# Antibody Fv design against a Thalassotalea DUF3718 protein

A lysine on a target helix stands out at this site, with the starting antibody's CDR-L3 gathered around it. The target is a DUF3718 domain-containing protein from Thalassotalea, possibly just one domain of it. All structures and outcomes here are computed, not measured.

Target sequence: MKTLLLTLSLTTTGFLTLLTNHVQATPMDSYLEKSLIAVCKSTMKGNLLNFSRTLKYYHLTDKTIANGLVCNGSEVTEFARKHGAYKIANRLDKHLHSSTSITDIAAVNKMSITFKE

Starting Fv: VH: EVQLVESGGGLVQPGGSLRLSCAASGFTVGKYEMHWVRQAPGKGLEWVASINLIIDEISYADSVKGRFTISADTSKNTAYLQMNSLRAEDTAVYYCARDLSDDSRPYPEALAYWGQGTLVTVSS VL: DIQMTQSPSSLSASVGDRVTITCRASQSISNHLAWYQQKPGKAPKLLIYSASTLQSGVPSRFSGSRSGTDFTLTISSLQPEDFATYYCQQSASFTYTFGQGTKVEIK

Structure prediction before any mutation:
């Protein structure tokens, strides 16, 4: 199993075992996880002001969230649509990458979090 | 000068309810993360709940979920802890606290301002 | 929830001693750790935040450090007013967990 976790914070914990094609998962930093759960929750609520304040509060950007965040198994933009948060979904759509290169696609690291709705 | 004044503690029977108040002065409650922390007699500190109106976030310790409700009234500059279905193990001094954050530093990293505490005794 | 394991639970020391108290977090909390002092009958007082930053008005004999998930509060030369109970607290999750406390007593 391979997991490469790219965090938005200054901290990561983990290690990589390369010799046997086994990659030990790197646990997400607790503060980063807290911030991403808060973003997922604010996305569900659908209020643009609250969403903006939450991103600023945790020093996160639309670009990073739109391209990297997975909430309860759904890409954050789809998660927004599933909860009727269309203003947030439309805002995030503006930051989704359009790529013609496999290298560009491979460089996008997902930050997946799970929480109780 | 930042001040926090708790009130509403007292003696209550098991299964009863109390509402604690935390009257704030010197700052606007809605601009900071507000906390309740309790300490049972002779025991350590136990975090109970927090409310952050900046990001509309409320959190509870597992020991009080479903029984306690934190809220704030910005027009009265007051935070509240509604405590229902009280148990003997809820007996404690309850402190209200405010985070350290300010306009230039948005992280509520630590609890810099504390009230004097109010005693809640849950006993037959 | 993030567990904060604080040690020792108590210690005896003399005025002038160097005192070290530790907390270990059960997972990475970066520098989101604070230290508090509490005297009997009083509210806790913030000493250190962000693992190593001294709160305003706190004497320079107090210091904090981090190594991975291990955090240390050091009192370089214990004074009579430092006999108290000390707590660490993490602020990296939604549940702001305290350590169990360390009582510092006169030897």
């Amino acid at each position: 199993m391979k997991t490469l976790l790219l965090t938005l914070s200054l901290t990561t914990t983990g290690f990589l075992t390369l010799l046997t094609n086994h990659v030990q998962a790197t646990p997400m930093d607790s503060y980063l996880e807290k911030s991403l759960i808060a973003v997922c929750k604010s996305t569900m609520k659908g209020n643009l002001l609250n969403f903006s304040r939450t991103l600023k509060y945790y020093h996160l950007t639309d670009k990073t969230i739109a391209n990297g965040l997975v909430c309860n198994g759904s890409e954050v933009t789809e998660f927004a649509r599933k909860h009727g948060a269309y203003k947030i979904a439309n805002r995030l759509d503006k930051h989704l990458h359009s790529s013609t290169s496999i290298t560009d696609i491979a460089a996008v690291n997902k930050m997946s979090i799970t929480f109780k709705e | 000068e930042v001040q926090l004044v708790e009130s509403g503690g007292g003696l209550v029977q098991p299964g009863g309810s109390l509402r604690l108040s935390c009257a704030a002065s010197g700052f606007t409650v809605g601009k900071y993360e507000m906390h309740w922390v309790r300490q049972a007699p002779g025991k350590g500190l136990e975090w109970v709940a927090s409310i952050n109106l900046i990001i509309d976030e409320i959190s509870y310790a597992d020991s009080v979920k479903g029984r306690f409700t934190i809220s704030a009234d910005t027009s009265k500059n007051t935070a509240y802890l509604q405590m229902n279905s009280l148990r003997a193990e809820d007996t404690a001094v309850y402190y209200c606290a405010r985070d350290l954050s300010d306009d230039s530093r948005p992280y509520p990293e630590a609890l810099a301002y504390w009230g004097q505490g109010t005693l809640v005794t849950v006993s037959s | 929830d993030i567990q904060m394991t604080q040690s020792p639970s108590s210690l005896s020391a003399s005025v002038g001693d160097r005192v070290t108290i530790t907390c270990r977090a059960s997972q990475s909390i970066s520098n989101h750790l604070a230290w508090y002092q509490q005297k009997p009958g009083k509210a806790p007082k913030l000493l250190i935040y962000s693992a190593s930053t001294l709160q305003s008005g706190v004497p320079s004999r107090f210091s904090g450090s981090r190594s991975g998930t291990d955090f240390t509060l050091t009192i370089s030369s214990l004074q009579p007013e430092d006999f108290a109970t000390y707590y660490c607290q993490q602020s990296a999750s939604f549940t702001y967990t305290f350590g169990q406390g360390t009582k510092v007593e006169i030897k």

Antibody residues carry H: (heavy) or L: (light) and are numbered sequentially along each chain; target residues have no prefix. The lysine is K34, in a mostly helical site. Initially, CDR-H2 contacts K41, K45, N50, T54, Y57 and Y58, CDR-H3 reaches Y31, and the light chain covers S30, Y31, K34, I37 and A38. Each mutant is made from, and compared with, the best design so far, called the working design.

Mutant 1. Given H:Y107→P, the Fv is expected to surpass the starting design in binding. This CDR-H3 tyrosine packs against Y31, whereas the proline rests on Y57. L:Y96 also gains packing on K34, while L:F94 leaves I37. Proline suits an aromatic surface and may also stiffen the loop. The edit enters the working design.

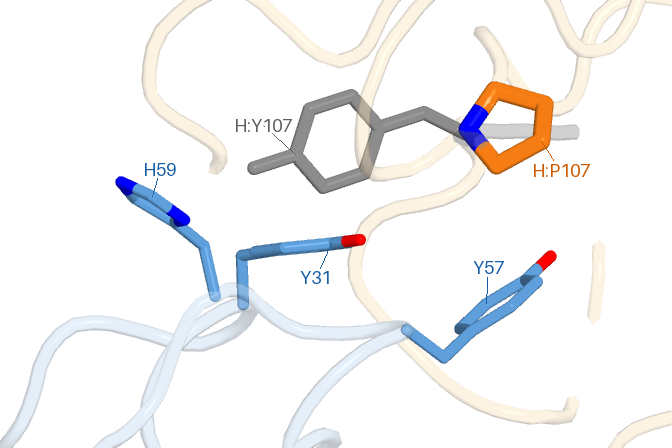
H:Y107→P near Y31, Y57 and H59, with the old side chain gray, the new one orange and target residues blue. Only one of the repeated predictions is pictured each time, with dashes for its possible hydrogen bonds; a bond that most other predictions lack is treated as absent in the text.

Mutant 2. L:S30→F is likely very detrimental to binding. The CDR-L1 serine only grazes D29, in a target loop. With phenylalanine, the complex cannot be placed reliably, so there are no new contacts to interpret. A bulky nonpolar ring may fit poorly beside an aspartate.

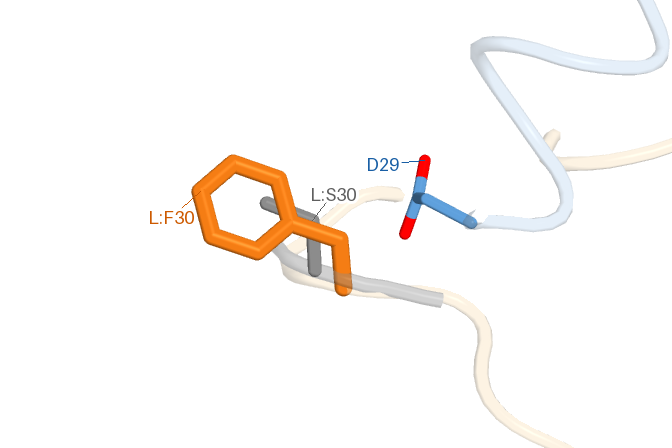
L:S30→F with target D29.

Mutant 3. Predicted binding deteriorates sharply after H:N52→G. The CDR-H2 asparagine hydrogen-bonds to Y57, while glycine keeps no lasting contact. H:I54 also comes off Y57, and L:Y96 stops packing on K34. The asparagine probably both holds the tyrosine and shapes the loop around it.

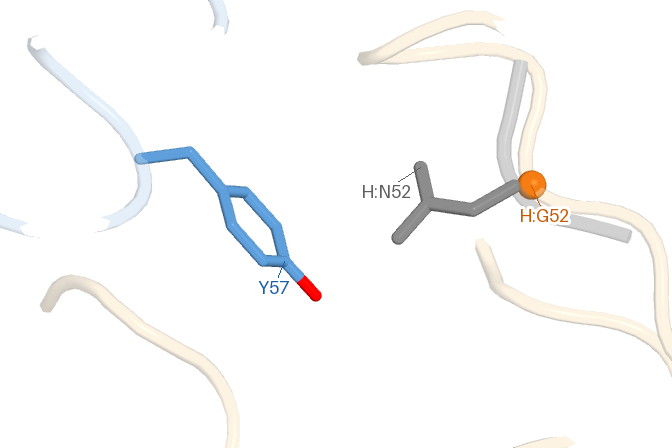
H:N52→G with target Y57.

Mutant 4. With L:A92→P in place, modelled binding falls steeply. The CDR-L3 alanine brushes S30, Y31 and K34, and proline presses against the first two. Contacts appear elsewhere, with D29, I37 and H59, but L:Q27 loses its hydrogen bond to S30, H:P106 leaves Y57 and L:Y96 loses its packing on K34. The ring seems to shift the interface unfavorably.

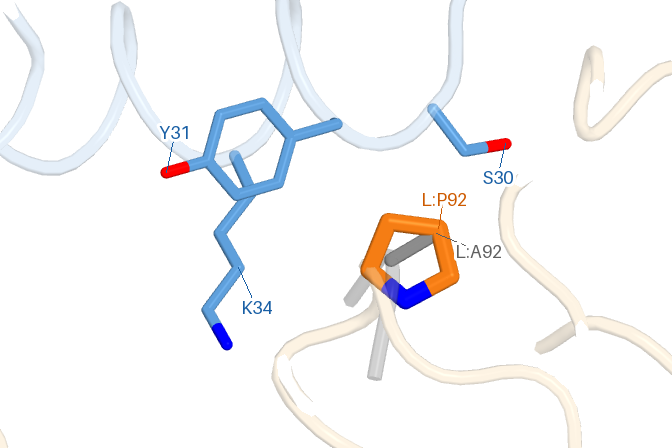
L:A92→P with target S30, Y31 and K34.

Mutant 5. Given H:I54→V, the mutant is expected to roughly equal the working design. Both side chains pack on Y57 from CDR-H2, so the smaller branched hydrophobe apparently does the same job. The working design keeps isoleucine.

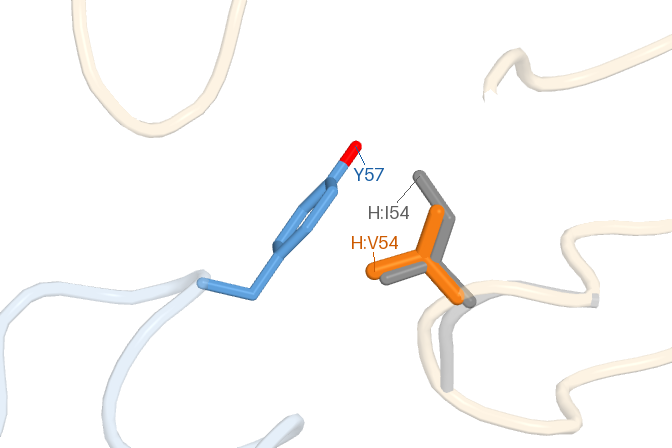
H:I54→V with target Y57.

Mutant 6. L:S93→T is likely neutral for binding. In the working design this CDR-L3 serine only skims K34, and threonine skims both K34 and S30. L:Y96 loses its packing on K34 at no evident cost. Either small hydroxyl residue seems acceptable, and serine stays.

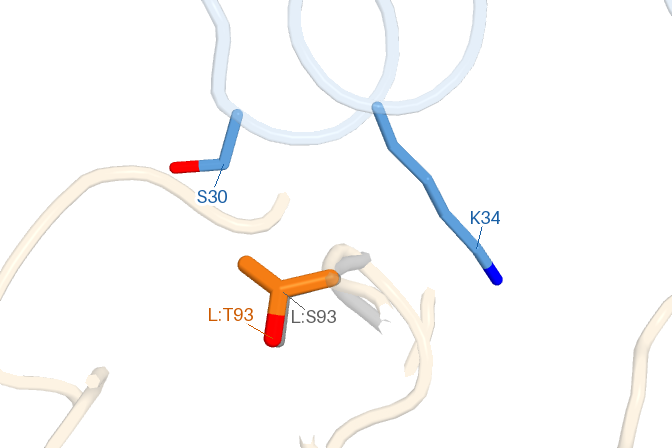
L:S93→T with target S30 and K34.

Mutant 7. Computed binding worsens greatly after L:S93→G. Glycine trades the serine's light touch for a backbone hydrogen bond to K34, and L:F94 regains I37. However, packing is lost between L:F94 and A38, L:Y96 and K34, and H:P106 and Y57. Since threonine is tolerated, the trouble may be glycine's flexibility, which could loosen CDR-L3.

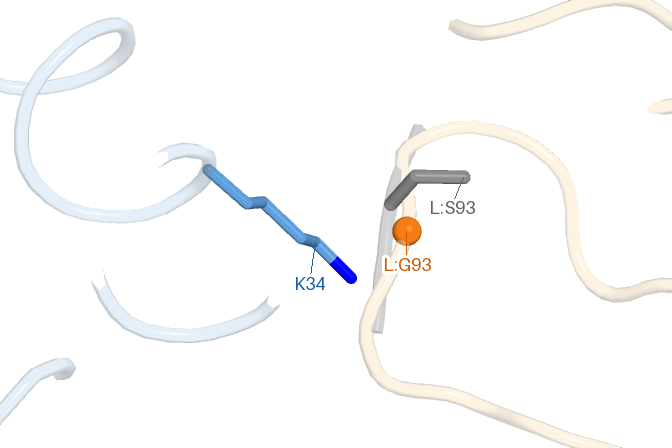
L:S93→G with target K34.

Mutant 8. With H:E57→D in place, predicted binding falls. The CDR-H2 glutamate forms a salt bridge with K41. Aspartate has the same charge but makes no stable contact, and L:Y96 no longer packs on K34. One methylene shorter, it probably leaves a charge near the interface without reaching a partner.

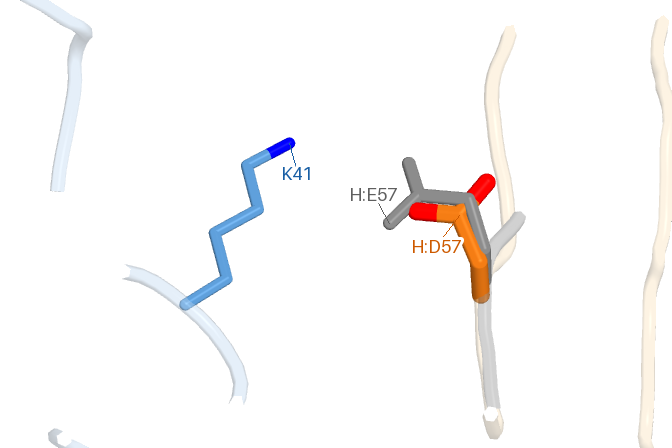
H:E57→D with target K41.

Mutant 9. Given H:P106→R, binding is expected to match that of the working design. The CDR-H3 proline lies against Y31 and Y57, whereas arginine makes only glancing contact with Y57, and neighboring H:P107 comes off that ring too. The contacts do not explain why this costs so little. Proline is retained.

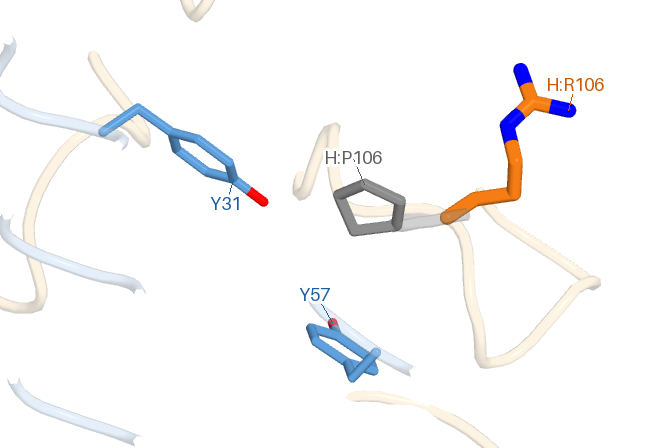
H:P106→R with target Y31 and Y57.

Mutant 10. L:A92→L is likely to harm binding severely. In place of alanine's faint contacts with S30, Y31 and K34, leucine packs on S30 alone. The L:Q27 hydrogen bond to S30 breaks again, and L:F94 leaves A38. As with proline, added bulk appears to displace neighboring contacts.

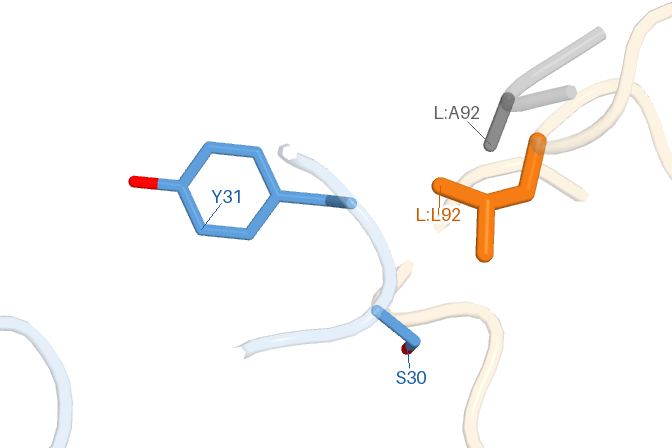
L:A92→L with target S30 and Y31.

Mutant 11. Modelled binding deteriorates after L:Y96→D. The CDR-L3 tyrosine both hydrogen-bonds to K34 and packs against it. Aspartate might seem a natural partner for lysine, but it holds no target contact, probably because it is too short. Gains by L:S30 at D29 and L:F94 at I37 do not compensate.

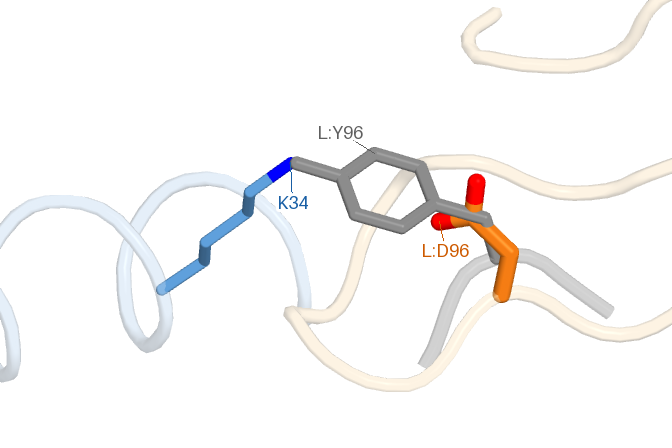
L:Y96→D with target K34.

Mutant 12. With L:A92→K in place, computed binding drops heavily. Lysine reaches beyond alanine's marginal contacts to pack on E33 and form a salt bridge with it, and L:F94 picks up I37. Yet L:Q27 and L:S28 both lose their hydrogen bonds to S30, and H:P106 leaves Y57. The new ion pair seems to come at the price of CDR-L1's hold.

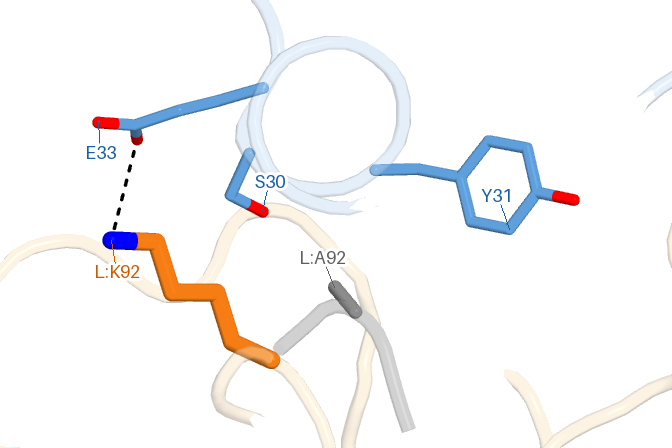
L:A92→K with target S30, Y31 and E33.

Mutant 13. Given H:E109→Y, the mutant is expected to fall short of the working design. This CDR-H3 glutamate makes a salt bridge with K34 and a hydrogen bond to Y57. Tyrosine instead packs on Y31 and K34 and hydrogen-bonds to Y58, while H:P106 loses Y57 and L:Y96 its packing on K34. A lysine surrounded by the antibody probably benefits more from a countercharge than from another ring.

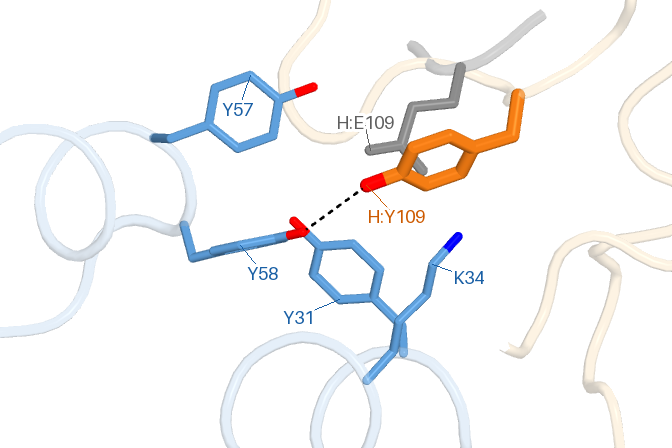
H:E109→Y with target Y31, K34, Y57 and Y58.

Mutant 14. L:F94→I is likely highly detrimental to binding. The CDR-L3 phenylalanine spans K34 and A38, a helical turn apart, but isoleucine reaches only K34. L:S93 gains a backbone hydrogen bond to K34, while packing by H:P106 on Y57 and L:Y96 on K34 disappears. The ring's breadth appears to matter, beyond its hydrophobicity.

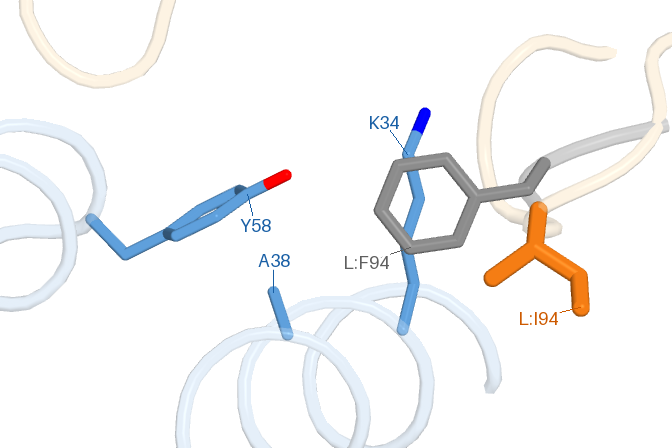
L:F94→I with target K34, A38 and Y58.

Mutant 15. Predicted binding improves after H:E57→I. The salt bridge with K41 gives way to packing against both A38 and K41. Alanine's methyl group and lysine's hydrocarbon stem offer a nonpolar surface, and covering it may be worth more than an ion pair that competes with water. This fits the aspartate result, where neither kind of contact forms. The edit joins the working design.

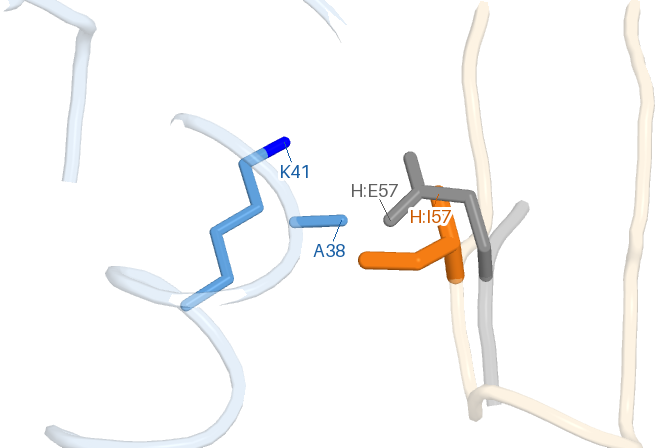
H:E57→I with target A38 and K41.

Mutant 16. With H:I55→E in place, modelled binding falls drastically. This CDR-H2 isoleucine nestles against T54, Y57 and Y58 while its backbone hydrogen-bonds to N50. The glutamate mutant has no trustworthy bound arrangement. Burying a carboxylate against this largely aromatic patch is presumably costly, even with R53 nearby.

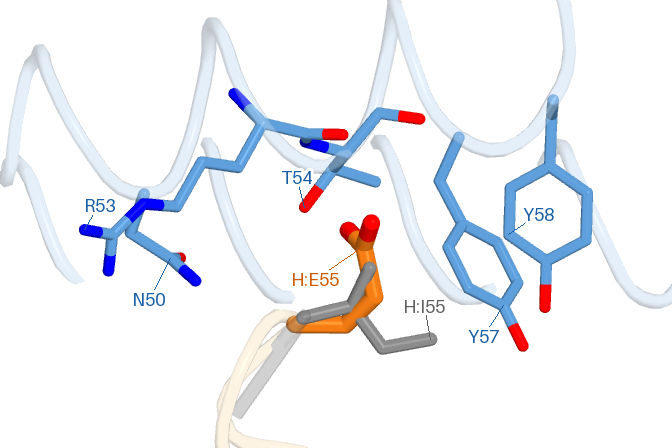
H:I55→E, laid onto the earlier design's pose, with target N50, R53, T54, Y57 and Y58.

Mutant 17. Given L:A92→Y, the mutant is expected to fall far short of the working design. Where alanine makes only slight contact, tyrosine packs on S30 and hydrogen-bonds to E33. L:Q27 and L:S28 lose their bonds to S30, and H:I55 loses its backbone bond to N50. Every replacement tried here is larger than alanine and breaks the L:Q27 bond, which suggests a shortage of room.

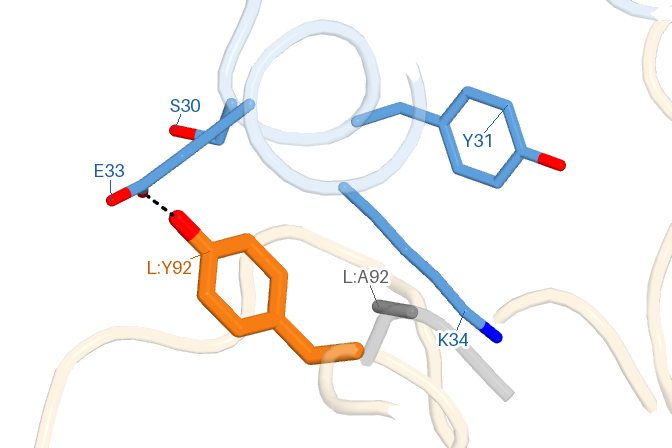
L:A92→Y with target S30, Y31, E33 and K34.

The best design overall is mutant 15, carrying H:E57→I/H:Y107→P. It has a confidently modelled interface and is predicted to bind far better than the starting Fv.

Final Fv: VH: EVQLVESGGGLVQPGGSLRLSCAASGFTVGKYEMHWVRQAPGKGLEWVASINLIIDIISYADSVKGRFTISADTSKNTAYLQMNSLRAEDTAVYYCARDLSDDSRPPPEALAYWGQGTLVTVSS VL: DIQMTQSPSSLSASVGDRVTITCRASQSISNHLAWYQQKPGKAPKLLIYSASTLQSGVPSRFSGSRSGTDFTLTISSLQPEDFATYYCQQSASFTYTFGQGTKVEIK

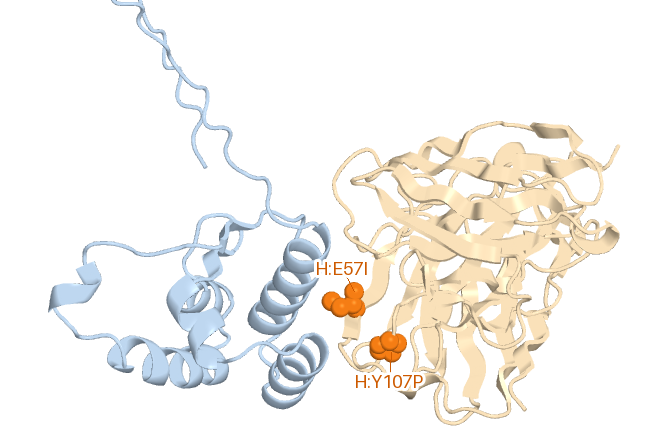
The whole final complex, with the target pale blue, the Fv pale orange and side chains that differ from the start as orange spheres.

Against this target, the predictions favor surrounding K34 with an acid at H:109 and aromatic rings at L:94 and L:96. Around Y57, they favor a hydrogen-bonding asparagine at H:52, isoleucine or valine at H:54, isoleucine at H:55 and proline over tyrosine at H:107, while H:106 accepts proline or arginine. At A38 and K41, a branched hydrophobe at H:57 is preferred to either acid. H:D56 also pairs with K45 and L:H32 packs on Y31, though neither position is varied.

Near target S30, the predictions favor staying small, with alanine at L:92, serine at L:30 and serine or threonine at L:93. They argue against bulk at L:92 or L:30, glycine at H:52 or L:93, glutamate at H:55, and acids too short to reach their lysine. A new contact is of doubtful value when it displaces those already holding the interface together.